# Editing a nanobody against ribosomal protein mL53

The starting design is a 121-residue nanobody modelled against one helical stretch and the neighbouring strands of its target, the large ribosomal subunit protein mL53 from Saccharomycetales. All structures and binding effects described here come from computation, with nothing measured at the bench.

Target sequence: MITKYFAKVSVSFNPLVAAAKPARVFLSNIPPKSRNASIALTQKILAPSSTEPSVISVTFKDGNVISLDPTQNSTVEVAEAFDRYSRVLKLKDDISEE

Starting nanobody: EVQLVESGGGTVQPGGSLRLSCEVSGTISSNDLYGWDRQAPGKQRELVATIISRNIMAYADSVKGRFAISRDKDKNTVYLEMNNLKPEDTAVYYCDVVQLGSDGYRDRRSWGQGTQVTVSS

In silico complex, binder last:
């Protein structure tokens, strides 16, 4: 998983349910050296009674935000979604350098 | 090669709505990422909306909740629904595609000619 272009990561989820696996795997793929250094990481634990949706939200270094529901996406789909946008930003960086 | 043709631009009053269309032709892959950029006079080109996958989109904070991107696979057309338009949304809007290669090899970005959107009283 490409984390080079992440500025902020916010994860809201219930870690005790099986559907939380994609969120747990996503968090494990964030390099320990980057946590609260180059990447501002925030976690919110949802109570079992919460009606609040599960969400992974990444603010990229260009300011654009991708949010997704980790209970509706596989572990691979979560990683691919953020990697696809990182590849867009890599191409934009290559073009914008004069 | 992929060709992109934008349409649906025009002049509207603040609070108005427009729907932009982008017809896509040429070599098309299910891995391609479609989106909309814009460039206002004297400003840098910025990403406005991108379809990452069928259920996941990226939006700039300035348009979140007002703009919606979608794709009609049967018509090979990408749409941008723009609501509650503001004068700061005035720009040339470009449909773009990022063609993703295997493992990041030969990723390419293409865009169309642009369509003008003007929000003024």
């Amino acid at each position: 998983m490409i984390t080079k272009y992440f500025a902020k990561v916010s994860v809201s989820f219930n870690p005790l349910v099986a559907a939380a696996k994609p969120a747990r795997v996503f968090l494990s793929n964030i390099p320990p050296k980057s946590r609260n250094a180059s990447i501002a990481l925030t976690q919110k634990i949802l109570a079992p009674s919460s009606t609040e949706p599960s969400v992974i939200s990444v603010t990229f270094k260009d300011g654009n935000v991708i949010s997704l529901d980790p209970t509706q996406n596989s572990t691979v789909e979560v990683a691919e979604a953020f990697d696809r946008y990182s590849r867009v930003l890599k191409l934009k960086d290559d073009i914008s350098e004069e | 090669e992929v060709q992109l043709v934008e349409s649906g631009g025009g002049t509207v009053q603040p609070g108005g709505s427009l729907r932009l269309s982008c017809e896509v032709s040429g070599t098309i892959s299910s891995n391609d990422l479609y989106g909309w950029d814009r460039q206002a006079p004297g400003k840098q080109r910025e990403l406005v909306a991108t379809i990452i996958s069928r259920n996941i989109m990226a939006y700039a904070d300035s348009v979140k909740g007002r703009f919606a991107i979608s794709r009609d696979k049967d018509k090979n057309t990408v749409y941008l629904e723009m609501n509650n338009l503001k004068p700061e949304d005035t720009a040339v809007y470009y449909c773009d595609v990022v063609q993703l290669g295997s493992d990041g090899y030969r990723d390419r970005r293409s865009w169309g000619q642009g369509t003008q959107v003007t929000v003024s009283s």

Residues are numbered sequentially along each chain, without an antibody numbering scheme.

The nanobody's CDR2 lies where the target's strands meet the helix. Its I52 rests against target I66, A81, R84 and Y85, its I56 against L68 and A81, and its A58 against I66 and Y85. Binder Y59 makes a backbone-to-backbone hydrogen bond with target V65. From CDR1, N31 and L33 reach target R84.

CDR3 continues along the helix. Binder V98 lies against target V88 and L91, and L100 against R84 and R87, while G101 and D107 both engage target R87. The framework adds L47, by target N64, Y85 and K92, and W111, by target I95.

Each design below is made from, and compared with, the best design so far, called the parent sequence. Every edit is to the nanobody.

## D107G

The D107G mutant is predicted to bind far more weakly, and the parent sequence stays. In the parent, this CDR3 aspartate forms a salt bridge with target R87 and rests against target L91. Glycine can do neither, and no reliable binding pose emerges. The lost charge pair is a likely cause, although glycine may also loosen the loop.

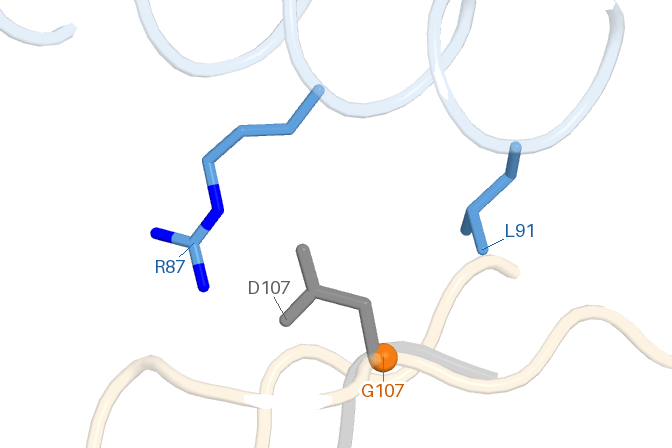
D107G is overlaid on the parent's pose near target R87 and L91, with the old side chain in gray, the new residue in orange and the target's residues in blue. In every panel, a dashed line is a polar contact in that particular model; the text goes by what most predictions agree on, which may be fewer bonds.

## A58G

Once A58G is introduced, the nanobody becomes a tighter binder in the model, and this design becomes the parent sequence. The CDR2 alanine lies against target I66 and Y85, whereas glycine only grazes N64, V65 and I66. Around it, binder L47 now packs against target N64, T50 meets target Y85, and the Y59 backbone hydrogen-bonds to N64, although V98 loses target L91. Removing the methyl group probably lets the neighbouring residues settle closer to the target's strand.

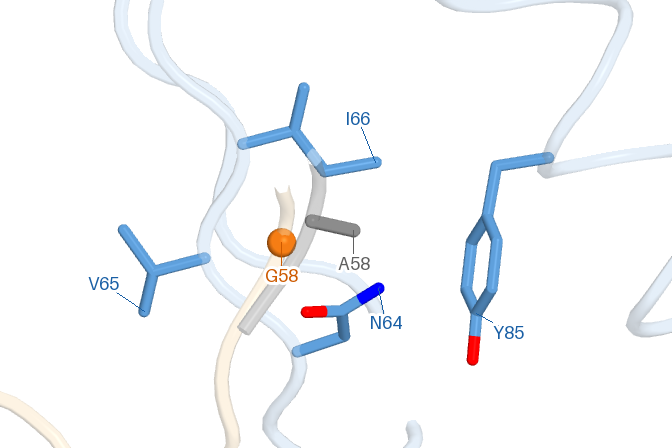
A58G is shown beside target N64, V65, I66 and Y85.

## D107N

In the D107N variant, predicted recognition of the target is far poorer than in the parent sequence, which is kept. Asparagine has nearly the shape of aspartate and can still hydrogen-bond, but it cannot form the salt bridge with target R87. The model again finds no dependable pose. Together with D107G, this suggests that the negative charge itself matters.

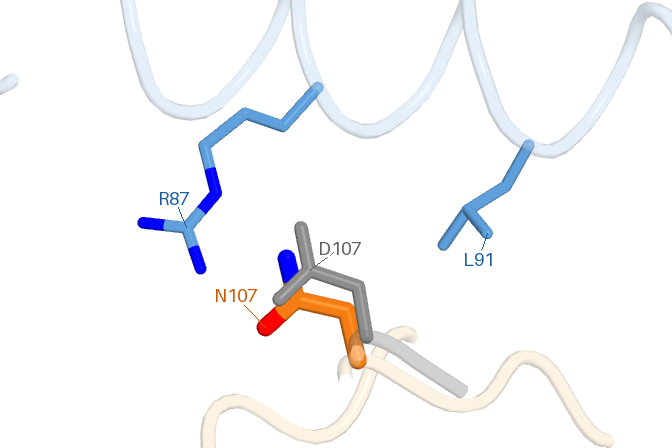
D107N is overlaid on the parent's pose near target R87 and L91.

## G101A and R109I

Once G101A and R109I are made in CDR3, the computed interaction is strengthened, and both edits are carried forward. Alanine at 101 keeps the backbone hydrogen bond to target R87. At 109, the arginine sits against target K92, bringing two positive charges together, while isoleucine instead packs against target L91. Relief of that repulsion is a plausible explanation, but alanine may also stiffen the loop, and the paired edits cannot be credited separately.

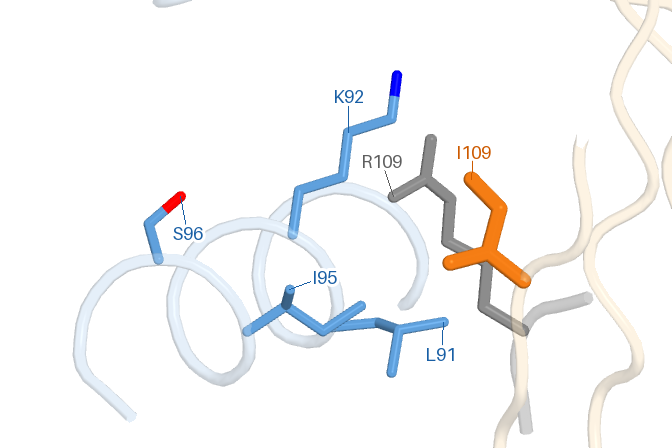
R109I is shown with target L91, K92, I95 and S96.

## L100Q

The expectation for L100Q is much weaker binding, so the parent sequence stands. This CDR3 leucine lies against target R84 and R87. Arginine carries its charge at the end of a hydrocarbon stem, which offers a good surface to a nonpolar partner. Polar glutamine probably suits that surface poorly, and the variant has no well-defined pose.

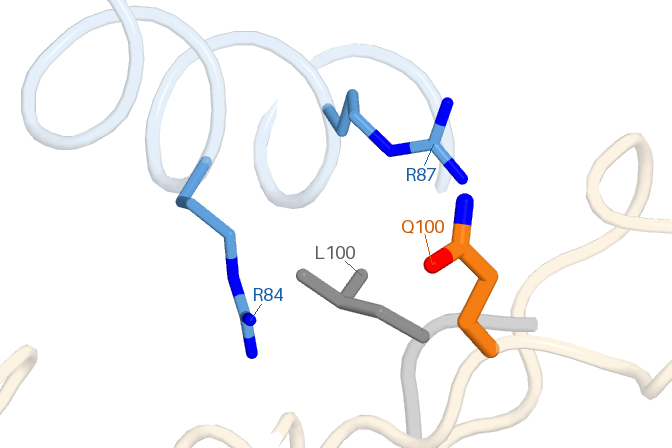
L100Q is shown with target R84 and R87.

## G58W

The G58W mutant shows greatly diminished binding in the model and is set aside. Glycine lightly touches target N64, V65 and I66, while with tryptophan the complex cannot be placed reliably. Since even alanine does less well than glycine, there is probably too little room here for a large ring system.

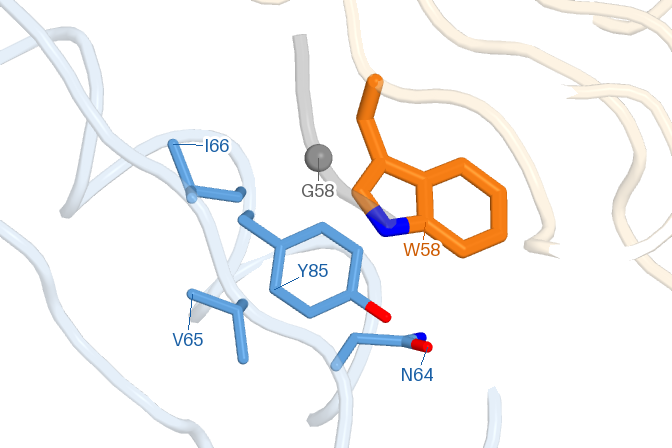
G58W is shown beside target N64, V65, I66 and Y85.

## I52R and I56L

Once I52R and I56L are introduced in CDR2, the nanobody is predicted to be a far weaker binder, and neither edit is kept. In the parent sequence, I52 lies against target I66, A81 and Y85 and hydrogen-bonds through its backbone to R84, while I56 rests on target L68 and A81. The variant yields no trustworthy pose. An arginine next to target R84 could be repelled, but the altered branching at 56 may also contribute.

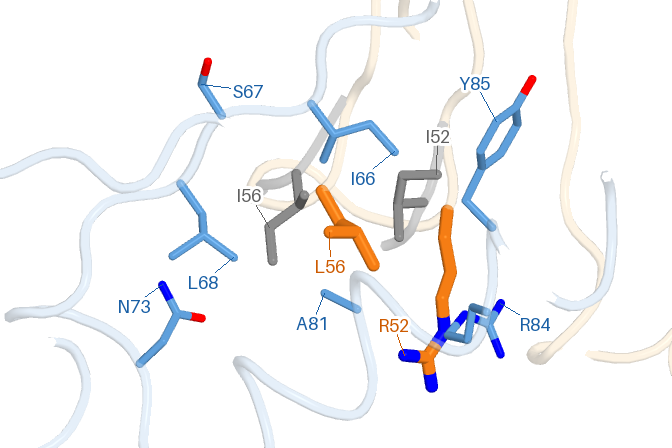
I52R and I56L are overlaid on the parent's pose among target I66, L68, A81, R84 and Y85.

## I52D

In the I52D variant, modelled recognition improves, making this the new parent sequence. Aspartate gives up the isoleucine's packing against target I66, A81 and Y85 and forms a salt bridge with target R84. Elsewhere, binder L33 gains target V88, T50 hydrogen-bonds to target N64, and R54 meets target E77. Binder N31 loses its hydrogen bonds to R84, and D37 its salt bridge with target K92. The new charge pair and the accompanying adjustments appear to outweigh these losses, so a position surrounded by nonpolar contacts need not be best filled by a nonpolar residue.

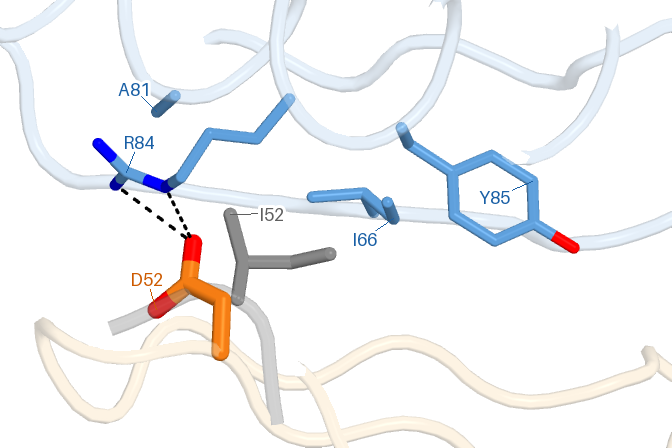
I52D is shown with target I66, A81, R84 and Y85.

## L100Q with D52 in place

Once L100Q is made in this newer background, the predicted interaction is again severely undermined, and the parent sequence is retained. The leucine's packing against target R84 and R87 gives way to a complex with no settled pose. The salt bridge from binder D52 evidently does not make the leucine dispensable.

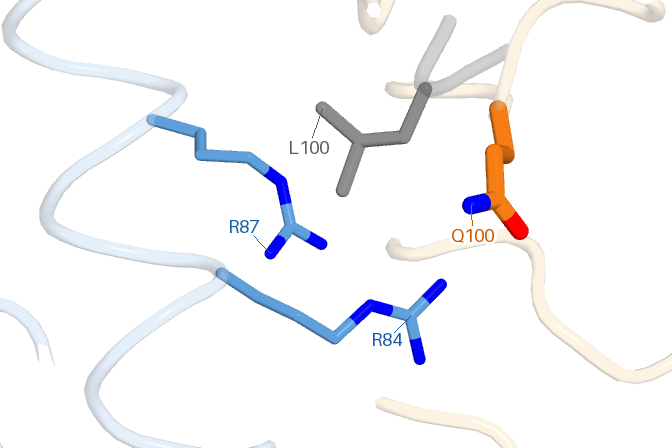
L100Q is shown beside target R84 and R87.

## G104P

G104P is expected to leave binding about unchanged, and the parent sequence stays. The CDR3 glycine only brushes target R87, whereas proline packs against it. The loop seems to tolerate the rigid ring, but the added contact brings no clear benefit.

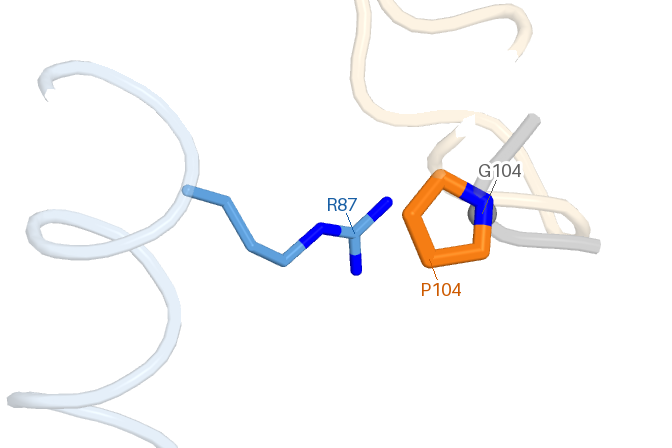
G104P is shown next to target R87.

## L100Q and S102D

In the mutant carrying L100Q and S102D, predicted binding is sharply diminished, and both edits are dropped. Glutamine makes only glancing contact with target R84 and R87, and neither serine nor aspartate at CDR3 position 102 touches the target consistently. The salt bridge from binder D52 to R84 disappears, as does the backbone hydrogen bond from A101 to R87. New backbone bonds from binder N31 and V98 to R84, and packing of I56 on target A81, do not compensate. Given the results for L100Q alone, the leucine may help hold both arginines in place for their polar partners.

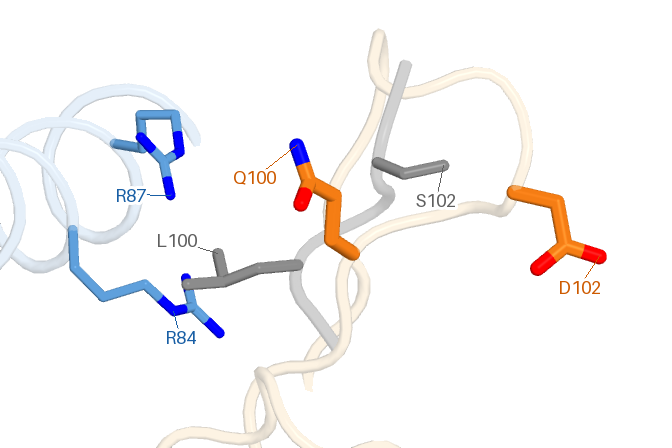
L100Q and S102D are shown with target R84 and R87.

## D107I and I109F

Once D107I and I109F are introduced, the model predicts a much weaker binder, so the parent sequence is kept. Isoleucine at 107 cannot supply the salt bridge to target R87, and phenylalanine puts a larger side chain where I109 meets target L91. No reliable pose results. The other edits at 107 suggest that losing the charge would be enough, leaving the effect of phenylalanine unknown.

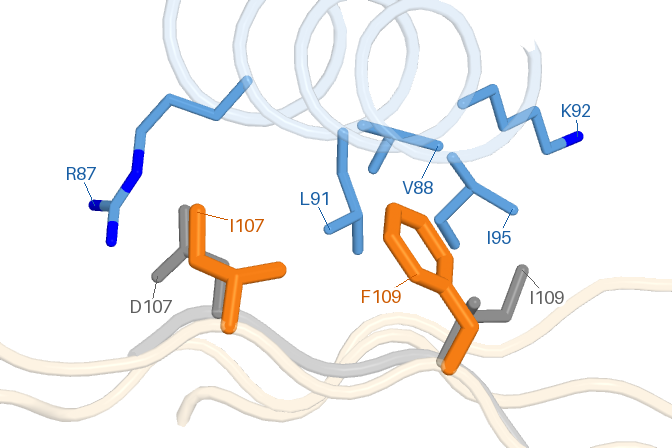
D107I and I109F are overlaid on the parent's pose near target R87, V88, L91, K92 and I95.

## D52Q and R108Q

In the variant with D52Q and R108Q, computed recognition is poorer than in the parent sequence, which stays. Glutamine at 52 packs against target A81 and R84 and hydrogen-bonds to R84 and the A81 backbone, but the salt bridge is gone. CDR3 position 108 only skims target L91 with either side chain. The contacts point toward 52 as the cause, though this pair alone cannot establish that.

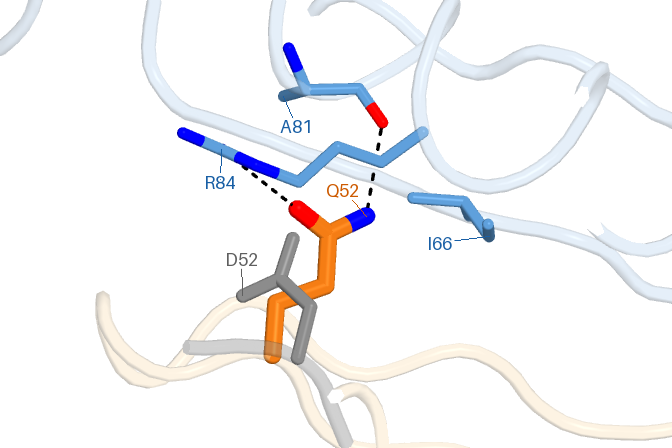
D52Q is shown with target I66, A81 and R84.

## D52Y

Once D52Y is made, the predicted interaction is greatly weakened, and the edit is discarded. Tyrosine trades the salt bridge for packing against target I66, A81 and R84 and a hydrogen bond to the A81 backbone. Binder L33 also loses target V88, and T50 its hydrogen bond to target N64. The bulky ring probably shifts its neighbours in addition to removing the charge.

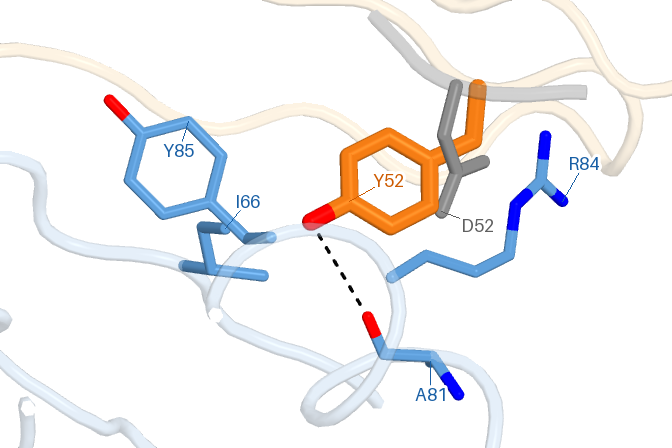
D52Y is shown with target I66, A81, R84 and Y85.

## D52E

D52E is expected to weaken binding, so the parent sequence keeps its aspartate. Glutamate preserves the salt bridge with target R84, but binder R54 loses its salt bridge with target E77. The extra methylene group may displace CDR2, which suggests that length matters here as well as charge.

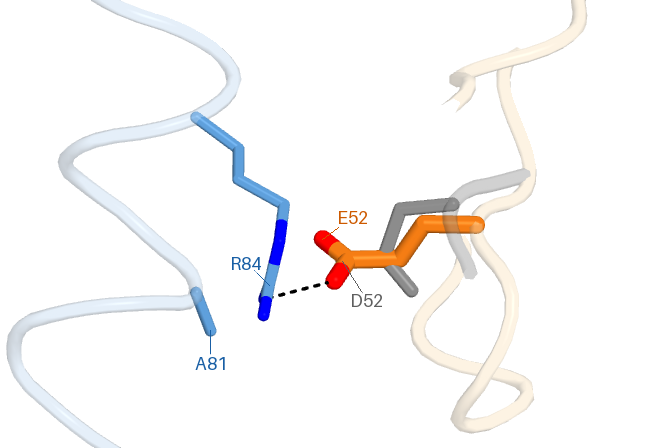
D52E is shown with target A81 and R84.

## I56E

The I56E mutant binds far more weakly in the model and is not carried forward. This CDR2 isoleucine now only brushes target I66, S67, L68, A81 and R84, and glutamate similarly grazes L68, N73 and A81. Such light contacts do not explain so large a change. One possibility is the cost of placing an unpaired charge beside a largely nonpolar patch.

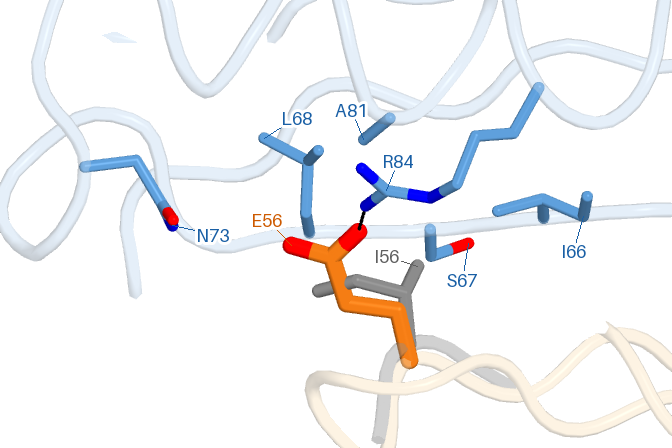
I56E is shown among target I66, S67, L68, N73, A81 and R84.

## D52Q

Once D52Q is introduced alone, the nanobody becomes a weaker binder by prediction, and the parent sequence stands. Glutamine again packs against and hydrogen-bonds to target A81 and R84 in place of the salt bridge, and binder R54 loses its packing on target E77. The edit is therefore enough to lower predicted binding without R108Q. Neutral hydrogen bonds seem a poor substitute for the short acidic side chain.

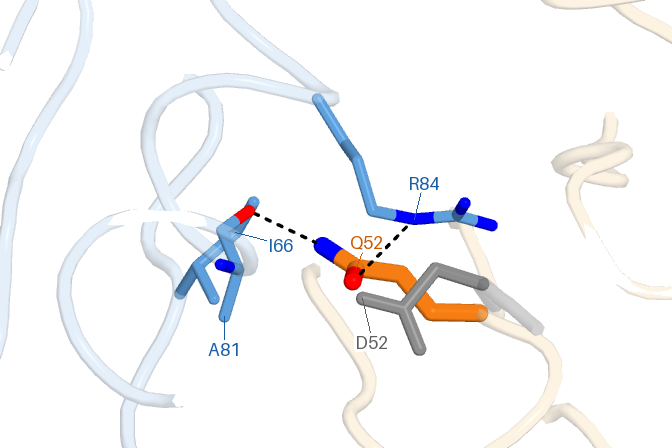
D52Q is shown beside target I66, A81 and R84.

## G104P and I109A

In the variant with G104P and I109A, predicted recognition is about equal to that of the parent sequence, which is retained. Proline again packs against target R87. Alanine at 109 trades the isoleucine's packing on target L91 for light contact with L91 and I95, while binder L33 gains target Y85. Since G104P alone changes little, the bulk of I109 appears unnecessary. Any earlier benefit from R109I may owe more to removing the positive charge.

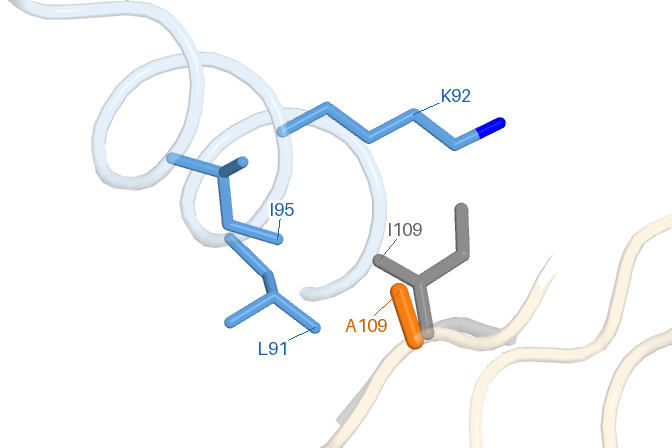
I109A is shown with target L91, K92 and I95.

## The resulting design

The best design overall carries A58G, G101A, R109I and I52D. Its interface is modelled with confidence, and it is predicted to bind far better than the starting nanobody.

Final sequence: EVQLVESGGGTVQPGGSLRLSCEVSGTISSNDLYGWDRQAPGKQRELVATIDSRNIMGYADSVKGRFAISRDKDKNTVYLEMNNLKPEDTAVYYCDVVQLASDGYRDRISWGQGTQVTVSS

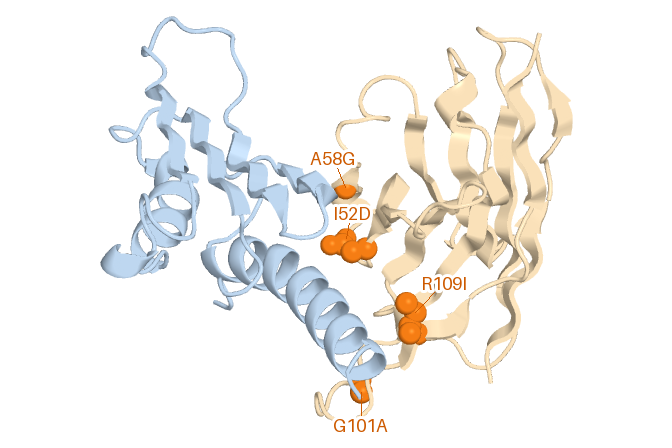
The whole final complex is shown with the target in pale blue, the nanobody in pale orange and the side chains that differ from the start as orange spheres.

## What mL53 wants from a binder

The predictions favor a binder built around the target's helical arginines, R84 and R87. Binder D52 pairs with R84, binder D107 pairs with R87, and L100 lies against both. Position 52 does best with aspartate, ahead of longer, neutral or aromatic side chains. Every design that removes the charge at 107, or puts glutamine at 100, fares far worse in the model.

Beside the target's strand, the predictions favor glycine at binder position 58, with T50 and Y59 hydrogen-bonding to target N64 and V65. Binder R54 adds a salt bridge to target E77, while L33, V98 and I109 cover target V88 and L91. Position 104 accepts glycine or proline, and 109 appears to accept a small or medium nonpolar residue.

The predictions argue against bulk at binder positions 52 and 58, an acid at 56 and, more tentatively, positive charges facing target R84 or K92.